A binder at this site on a putative transposase has to cover a patch of aromatic and aliphatic side chains while accommodating the acidic residues beside them and a neighbouring stretch rich in serine and arginine. The candidate is a helical minibinder of 69 residues. All structures here are computed, as is every verdict on whether a replacement helps, harms or spares binding; nothing is measured.

Target sequence: MTDIFEPEGIYHIYNRAVGDEKLFKSDDNYFYFLEKFNNYLGNKVATLAYSLIPNHYHFLVKVNSGISDEQLVKAFSDFQNSYSKSYNKVFSRNGSLFQRKFKRKKIKSEEYLTRIIIYIHQNPVKHQLTKSPFEWRFSSFQAYLSDRSSKVSRELALEWFGGMEGFRIAHQENVEKYLPEDLLME

Starting binder, the first working design: MSEFEKLREKLQDFAVLYMNGFEYTKEEIEEIERLIDELEEMIKNDDFFDEDDDFLLYVIAVLREKINQ

This is the structural model for those sequences.
């Protein structure tokens, strides 16, 4: 059963390409996808973490005050449909790109929140796309490592890790075995 | 790797910074301008550039708008 979006709730969101398709065929696709996400979702959620790999995506988001489940479900559908339309045009393709229903799971404890963030950032390593989260450019990992001002909602999450050093240490551990299976969503 | 692809990768690194909400330094703005100018010149001079490759042109357009704000 798919969880209902509630204002102020925090959700792990996942979808993938149909069959053997890729969501991203070039590095420019990743940028276009995230820009579309921001256009449709940027005023409805705060993004805590994300990871994009060739055939699927993960987002961890906090729902803004006043945003209903219906509004957010529609915004996600519109985002995916908009990306699919452009993708199909550019690659001379027809038909659905994403699996029919995106998955979403509410995260109810701060302990799971830090583990889900690590899991999301380690996902490219799990899928053998890179040897280290440092080397994958299409995740929020680099936003967390930077001293620069950022609009990614990382300040709250860094407190959960006990600061930047705690963040770095925590990302050295494989956390998958410490998470309920229904939160992994792959 | 070709010079075109090297420049494209550098521009994509700046696009990732933008996606993560970082503000550019003055030095970064100047480098983005140089990268865009070089890439557009190479595209203009490449009779085989696929006009349906809209994603690179989209990246260029978004970053140019950002650095001019």
């Amino acid at each position: 059963m798919t969880d209902i979006f509630e204002p102020e709730g925090i959700y792990h969101i996942y979808n993938r390409a149909v069959g053997d398709e890729k969501l991203f065929k070039s590095d420019d696709n990743y940028f276009y996808f995230l820009e579309k996400f921001n256009n449709y979702l940027g005023n409805k959620v705060a993004t805590l973490a994300y990871s994009l790999i060739p055939n699927h995506y993960h987002f961890l988001v906090k729902v803004n005050s006043g945003i209903s489940d219906e509004q957010l479900v529609k915004a996600f559908s519109d985002f995916q449909n908009s990306y699919s339309k452009s993708y199909n045009k550019v690659f001379s393709r027809n038909g659905s790109l994403f699996q029919r229903k995106f998955k979403r799971k509410k995260i109810k404890s701060e302990e799971y929140l830090t583990r889900i963030i690590i899991y999301i950032h380690q996902n490219p390593v799990k899928h053998q796309l890179t040897k280290s989260p440092f080397e994958w450019r299409f995740s929020s990992f680099q936003a967390y490592l930077s001293d620069r001002s950022s609009k990614v909602s990382r300040e709250l999450a860094l407190e959960w890790f006990g600061g930047m050093e705690g963040f770095r240490i925590a990302h050295q551990e494989n956390v998958e075995k410490y998470l309920p299976e229904d939160l992994l969503m792959e | 790797m070709s010079e075109f692809e090297k420049l494209r990768e550098k521009l994509q690194d700046f696009a990732v910074l933008y996606m993560n909400g970082f503000e550019y330094t003055k030095e970064e703005i100047e480098e983005i301008e140089r990268l865009i100018d070089e890439l557009e010149e190479m595209i203009k001079n490449d009779d085989f550039f696929d006009e349906d490759d809209d994603f690179l042109l989209y990246v260029i357009a978004v970053l140019r708008e950002k650095i001019n704000q």

## Mutant 1: positions 9 and 22

With tyrosine in place of Glu9 and valine in place of Phe22, predicted binding is about the same. Glu9, in helix 1, has no steady partner, whereas the tyrosine lies against target Arg137 and makes a backbone hydrogen bond with it. In the following loop, Phe22 spans target Ala143, Ser146, Arg148, Ser149 and Ser150, but the smaller valine reaches only Arg148. Gain and loss may cancel, and neither replacement is kept.

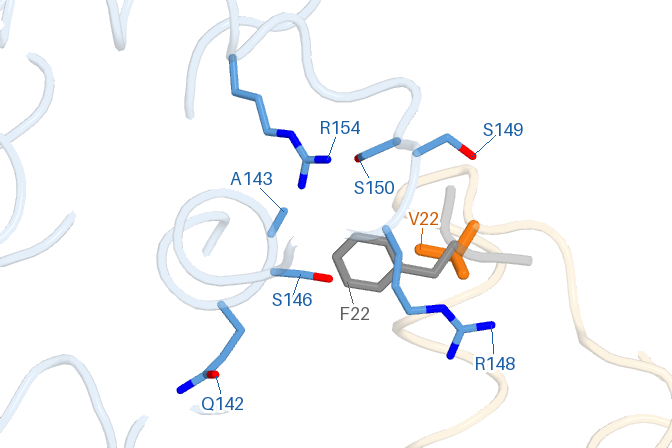
Valine (orange) in place of Phe22 (gray), with target residues in blue, including Ala143, Ser146 and Arg148. Each close-up shows one of several predicted models, with close polar atoms joined by dashes; only those that persist from model to model count as bonds in the text.

## Mutant 2: positions 2 and 12

Threonine in place of Ser2 and methionine in place of Gln12 give a design predicted to bind far better. Position 2 has no lasting contact with the target in either form. In helix 1, Gln12 touches target Asp27 and hydrogen bonds to Asp28; methionine gives up that bond but lies against both, and also target Phe31, Arg137 and Phe138. The binder's Val16 and Glu9 now engage target Arg137, the latter by a salt bridge, although Glu9 also nears the like charge of target Asp27.

A flexible, nonpolar side chain reaching the aromatic rings is the likeliest explanation, though the methionine is not tested alone. Both replacements enter the working design.

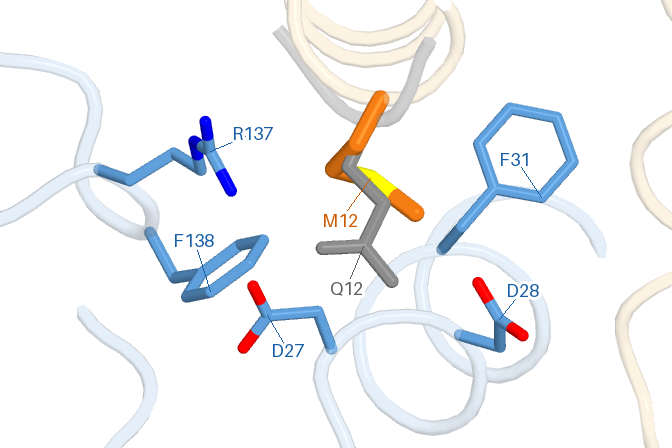
Methionine in place of Gln12, among target Asp27, Asp28, Phe31, Arg137 and Phe138.

## Mutant 3: position 56

Alanine in place of Leu56 improves predicted binding. The leucine, in helix 3, makes a backbone hydrogen bond with target Asp28, while alanine only grazes that residue. The contacts do not explain the gain, though a small side chain may be easier to accommodate beside a carboxylate that favors water or polar partners. Ala56 is carried forward.

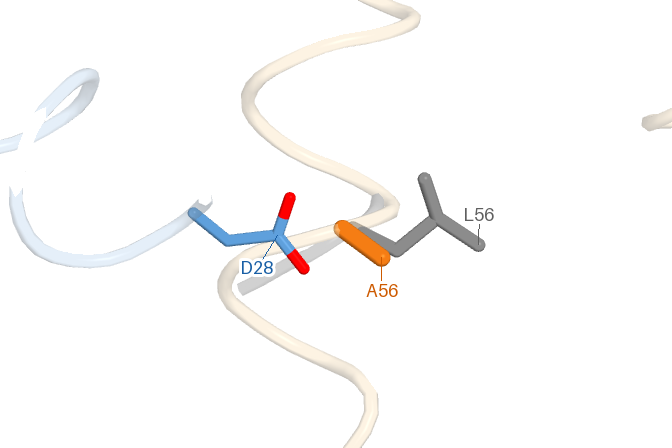
Alanine in place of Leu56, beside target Asp28.

## Mutant 4: positions 23 and 58

With proline in place of Glu23 and phenylalanine in place of Tyr58, the binder is predicted to bind far worse. In the working design, loop residue Glu23 makes a backbone hydrogen bond with target Arg148, and Tyr58 in helix 3 rests against target Phe31, Tyr32 and Glu35. The mutant cannot be placed reliably on the target, so there are no new contacts to interpret. The pair is dropped.

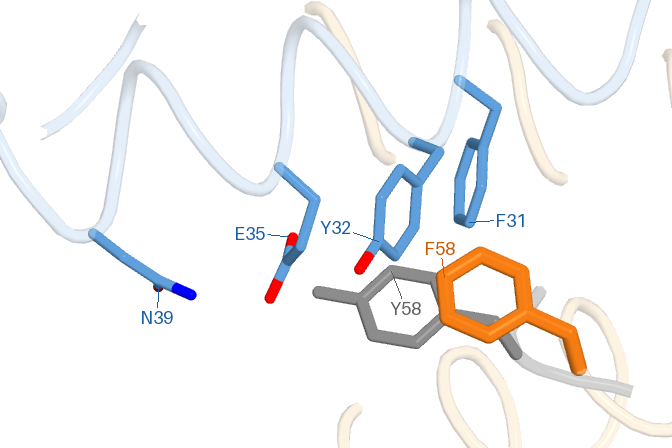
Phenylalanine in place of Tyr58, with target Phe31, Tyr32, Glu35 and Asn39.

## Mutant 5: positions 13 and 55

Methionine in place of Asp13, together with tryptophan in place of Phe55, greatly reduces predicted binding. Helix 1 loses the salt bridge from Asp13 to target Arg137, and methionine finds no steady partner. In helix 3, tryptophan retains the phenylalanine's contacts with target Asp28, Asn29, Tyr32 and Val90 but loses Ser86 and Phe91, while binder Tyr58 parts from target Glu35. The missing charge, an oversized ring or both could be responsible. Neither replacement is kept.

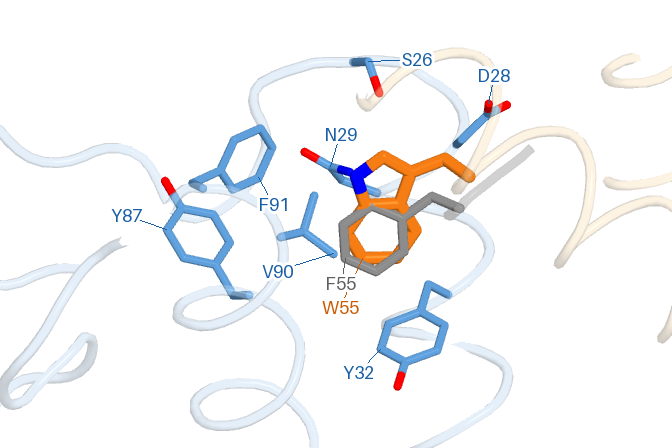
Tryptophan in place of Phe55, near target Asn29, Tyr32, Val90 and Phe91.

## Mutant 6: positions 23 and 25

This mutant has leucine in place of Glu23 and glutamate in place of Thr25, and is predicted to bind much worse. The loop's contacts do not account for this: position 23 keeps its backbone hydrogen bond with target Arg148, and position 25 still only brushes that arginine. The working design stays as it is.

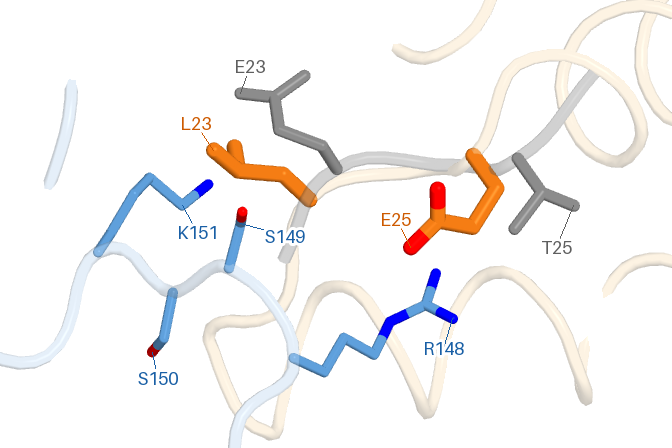
Leucine in place of Glu23 and glutamate in place of Thr25, with target Arg148 through Lys151.

## Mutant 7: positions 23 and 56

With glutamine in place of Glu23 and arginine in place of Ala56, predicted binding falls sharply. Glutamine preserves the backbone bond to target Arg148, and arginine, despite its complementary charge, hardly meets target Asp28. Elsewhere, binder Tyr18, Met19 and Phe55 lose contact with target Glu35, Phe138 and Asp28, respectively, while binder Val16 picks up target Phe138 and Met19 picks up target Glu35. This suggests a shifted fit, which cannot be assigned to either replacement alone. Both are discarded.

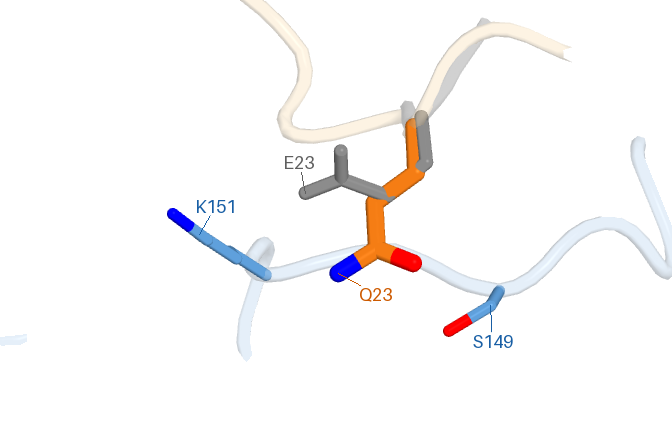
Glutamine in place of Glu23, with target Ser149 and Lys151.

## Mutant 8: positions 18, 33, 42 and 52

Histidine in place of Tyr18, lysine in place of Glu33, leucine in place of Met42 and valine in place of Asp52 together improve predicted binding. Only position 18, in helix 1, steadily touches the target. Like tyrosine, histidine leans on target Phe31 and hydrogen bonds to Glu35, although the smaller ring no longer lies against that glutamate.

Positions 33 and 42 are in helix 2, and 52 is in a loop. They may act indirectly, since binder Met19 now reaches target Tyr30 and binder Asp53 reaches target Val90. No single replacement can be credited, and all four join the working design.

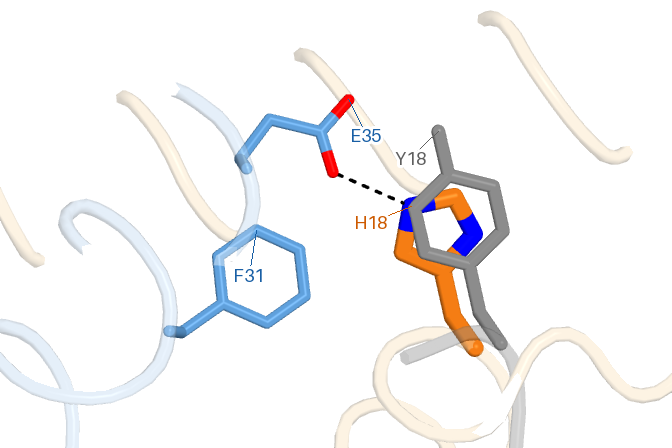
Histidine in place of Tyr18, beside target Phe31 and Glu35.

## Mutant 9: positions 8 and 56

Given glutamate in place of Arg8 and leucine in place of Ala56, the design is predicted to bind worse. The salt bridge from helix 1 to target Asp28 becomes a meeting of negative charges, and leucine presses against the same aspartate. Both plausibly cost something. New links, a backbone hydrogen bond from binder Asn20 to target Lys151 and a salt bridge from binder Asp54 to target Lys89, do not make up the difference. Arg8 and Ala56 stay.

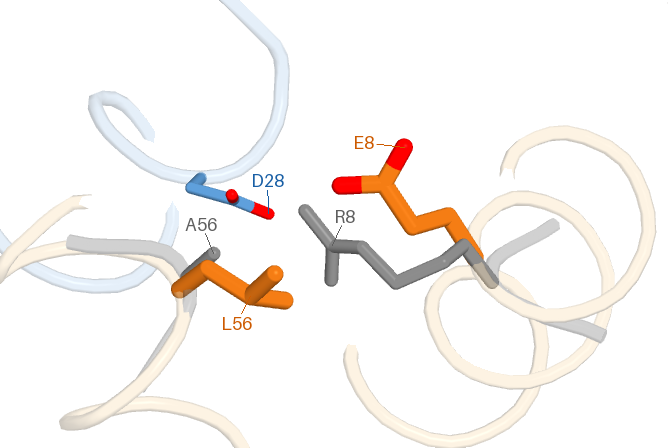
Glutamate in place of Arg8 and leucine in place of Ala56, with target Asp28.

## Mutant 10: position 55

Histidine in place of Phe55 leaves predicted binding essentially unchanged. Phenylalanine sits among target Asp28, Asn29, Tyr32, Ser86, Tyr87, Val90 and Phe91. Histidine loses Tyr87 and Phe91 but hydrogen bonds to Asn29 and Ser86, and binder Asp54 pairs with target Lys89. Polar bonds seem to compensate for lost aromatic contact in this mixed pocket. The working design keeps Phe55.

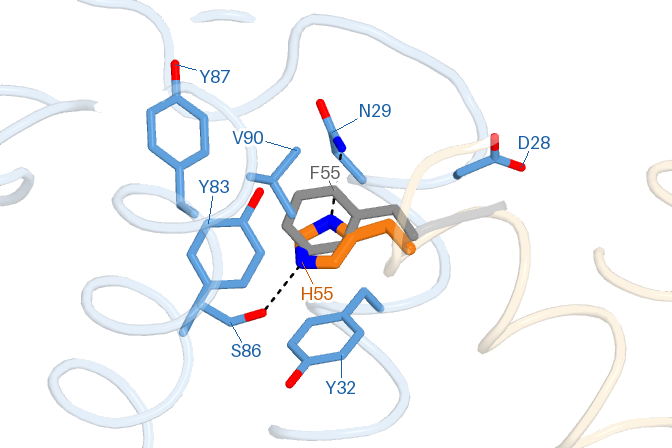
Histidine in place of Phe55, among target Asn29, Tyr32, Ser86 and Val90.

## Mutant 11: positions 26 and 55

With proline in place of Lys26 and histidine in place of Phe55, predicted binding holds about level. Histidine again exchanges contact with target Tyr87 and Phe91 for hydrogen bonds to Asn29 and Ser86. Position 26 has no steady target partner and lies at the start of helix 2, where a helix often tolerates proline. Neither is adopted.

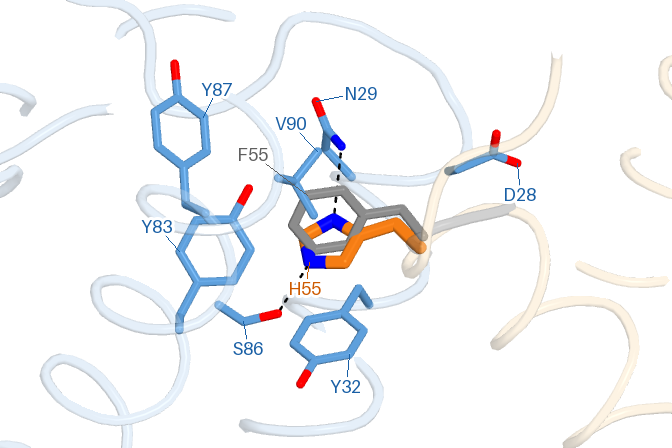
Histidine in place of Phe55, with target Asp28, Asn29, Ser86 and Tyr87.

## Mutant 12: position 23

Proline in place of Glu23 makes no appreciable difference to predicted binding. The backbone hydrogen bond with target Arg148 survives, proline takes over contact with target Ser149 from binder Phe22, and binder Asn20 gains a backbone bond to target Lys151. The glutamate side chain thus looks dispensable here, which cautions against blaming mutants 6 and 7 on its loss alone. The proline is not carried forward.

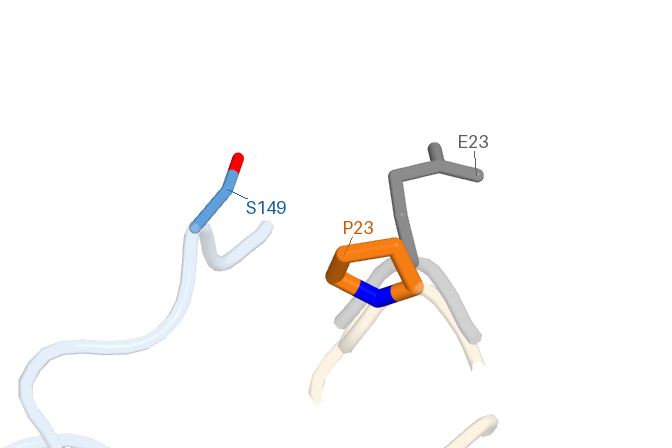
Proline in place of Glu23, beside target Ser149.

## Mutant 13: positions 55 and 62

A design with histidine in place of Phe55 and threonine in place of Val62 is predicted to bind about as well as the working design. Histidine repeats its polar bonds to target Asn29 and Ser86, and binder His18 settles against target Glu35. In helix 3, threonine preserves valine's contact with target Phe31, probably because the two share a branched shape. The working design is retained.

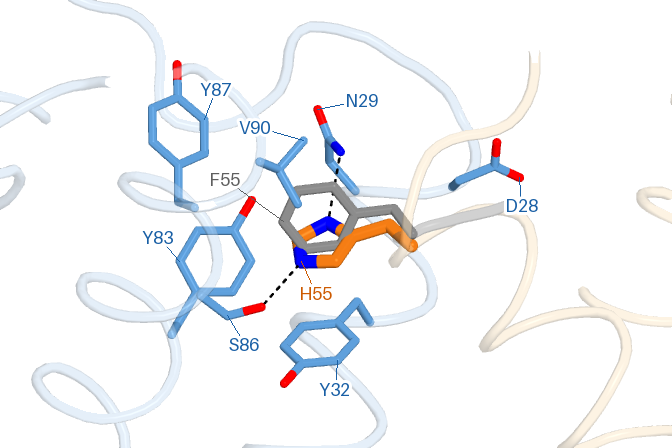
Histidine in place of Phe55, near target Asn29, Tyr32, Tyr83 and Ser86.

## Mutant 14: positions 23 and 58

With proline in place of Glu23 and phenylalanine in place of Tyr58, predicted binding is roughly unchanged. Proline behaves as in mutant 12, and phenylalanine covers target Phe31, Tyr32 and Glu35 as tyrosine does, suggesting that the hydroxyl adds little. The same pair fares far worse in mutant 4, before the replacements of mutant 8. The surrounding sequence may matter, or that earlier result may reflect its uncertain placement. The pair is not kept.

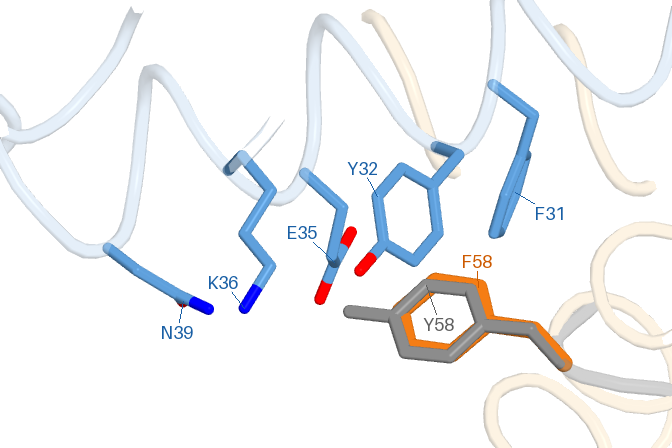
Phenylalanine in place of Tyr58, beside target Phe31, Tyr32 and Glu35.

## Mutant 15: positions 9, 19, 21 and 58

Glycine in place of Glu9, leucine in place of Met19, tyrosine in place of Gly21 and methionine in place of Tyr58 greatly reduce predicted binding. Glycine trades the salt bridge with target Arg137 for a backbone hydrogen bond. Leucine, also in helix 1, keeps target Phe31 and Leu34 and adds Glu35, but loses Tyr30 and Phe138. Met58 holds target Tyr32 while giving up Phe31 and Glu35.

In the loop, Tyr21 takes over target Ala143, Ser146 and Arg148 from binder Phe22, apparently competing for the same surface. Binder Met12 gains target Phe31 and Phe138, yet poorer coverage from positions 19 and 58 remains one plausible cause among several. All four are dropped.

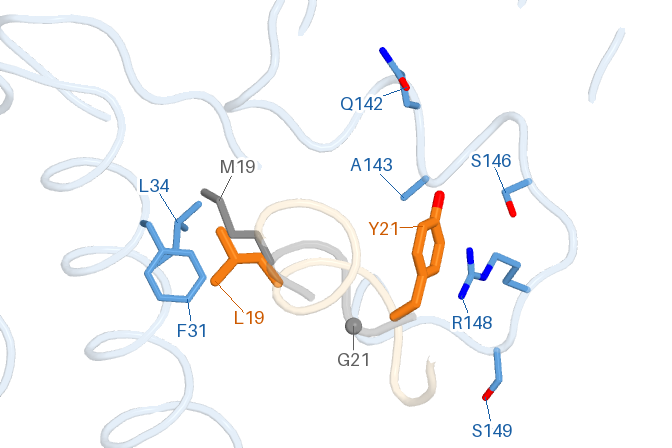
Leucine in place of Met19 and tyrosine in place of Gly21, with target Phe31, Leu34, Ala143, Ser146 and Arg148.

## Mutant 16: positions 22 and 56

With leucine in place of Phe22 and proline in place of Ala56, predicted binding is reduced. Leucine keeps target Ser146, Arg148 and Ser150 but misses Ala143 and Ser149. Proline makes closer contact with target Asp28 and may strain helix 3. Gains elsewhere, including binder Leu17 against target Arg148, do not offset the loss, and the mutant is set aside.

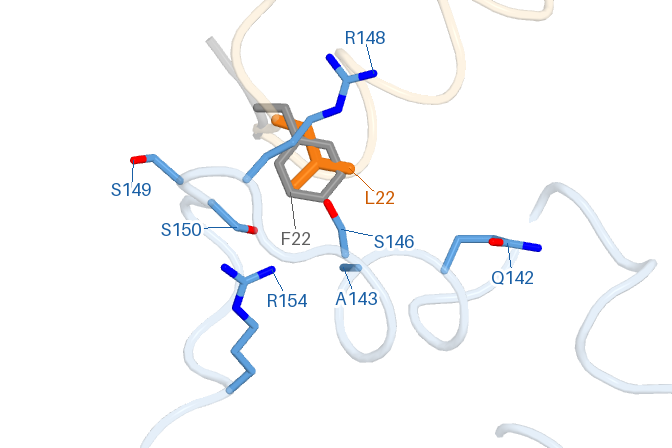
Leucine in place of Phe22, with target Ala143, Ser146, Arg148 and Ser150.

## Mutant 17: positions 58 and 62

Phenylalanine in place of Tyr58 and threonine in place of Val62 leave predicted binding much as it is. Position 58 still meets target Phe31, Tyr32 and Glu35, and position 62 still meets Phe31. Shape appears to matter more than a hydroxyl along this part of helix 3. Neither replacement is adopted.

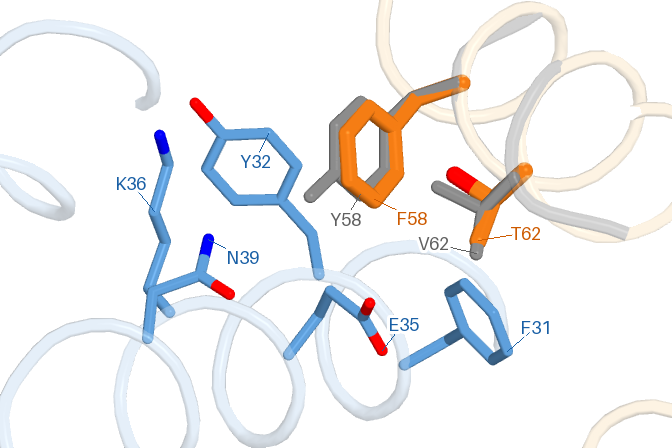
Phenylalanine in place of Tyr58 and threonine in place of Val62, with target Phe31, Tyr32 and Glu35.

## Mutant 18: positions 20, 22, 55 and 58

With glutamine in place of Asn20, leucine in place of Phe22, histidine in place of Phe55 and phenylalanine in place of Tyr58, predicted binding is about unchanged. Glutamine, at the end of helix 1, keeps the backbone bond to target Ser150 but loses the hydrogen bond to Tyr50 and contact with Ala143. Binder Met19 instead makes a backbone bond with target Tyr50. Leu22, His55 and Phe58 repeat their earlier contacts. Binder Glu9 and Met12 let go of target Arg137, while binder Asp54 pairs with target Lys89.

Tolerance of Leu22 here hints that proline is the greater burden in mutant 16, though neither is isolated. None of these replacements is kept.

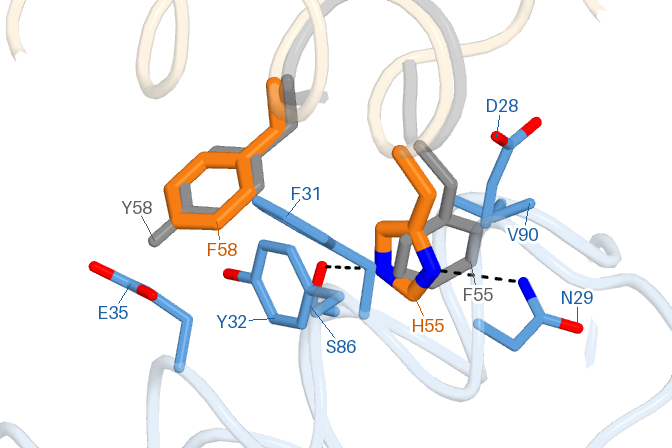
Histidine in place of Phe55 and phenylalanine in place of Tyr58, with target Asn29, Phe31, Tyr32 and Ser86.

## The final design

The best design overall is mutant 8, which carries Thr2, Met12, His18, Lys33, Leu42, Val52 and Ala56. It is predicted to bind far better than the starting binder, and its interface is modelled with confidence.

Final sequence: MTEFEKLREKLMDFAVLHMNGFEYTKEEIEEIKRLIDELEELIKNDDFFDEVDDFALYVIAVLREKINQ

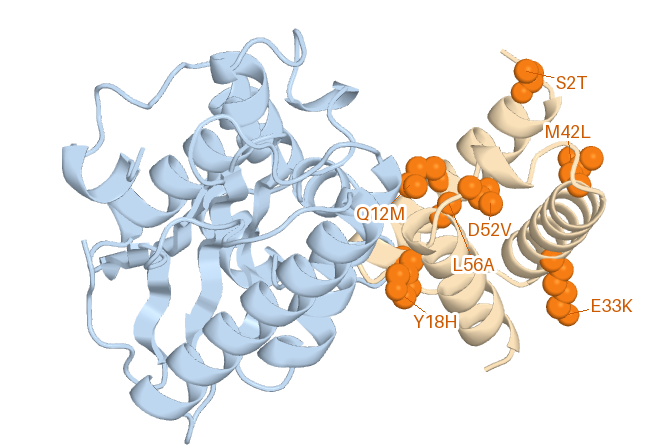
The final complex, with the target pale blue, the binder pale orange and the side chains that differ from the start as orange spheres.

## What the predictions favor

The predictions favor nonpolar coverage of target Phe31 and its neighbours, supplied by binder Ala15, Met19, Val59, Val62 and Leu63 and the rings at 18 and 58. Methionine at binder position 12 accompanies the largest gain. Position 55 suits phenylalanine or a hydrogen-bonding histidine, 58 accepts tyrosine or phenylalanine in the final background, and 62 accepts valine or threonine. At 56, beside target Asp28, small alanine does best.

Around this core, the favored design pairs binder Arg8 with target Asp28, binder Glu9 and Asp13 with target Arg137, and binder Glu28 with target Arg148. Binder Phe22 covers the serine-rich loop, while position 23 holds it through a backbone bond.

The changes to avoid, each seen only alongside other replacements, are reversing the charge at 8, removing the acid at 13, tryptophan at 55, a bulky residue at 21, losing the ring at 58, and arginine or proline at 56.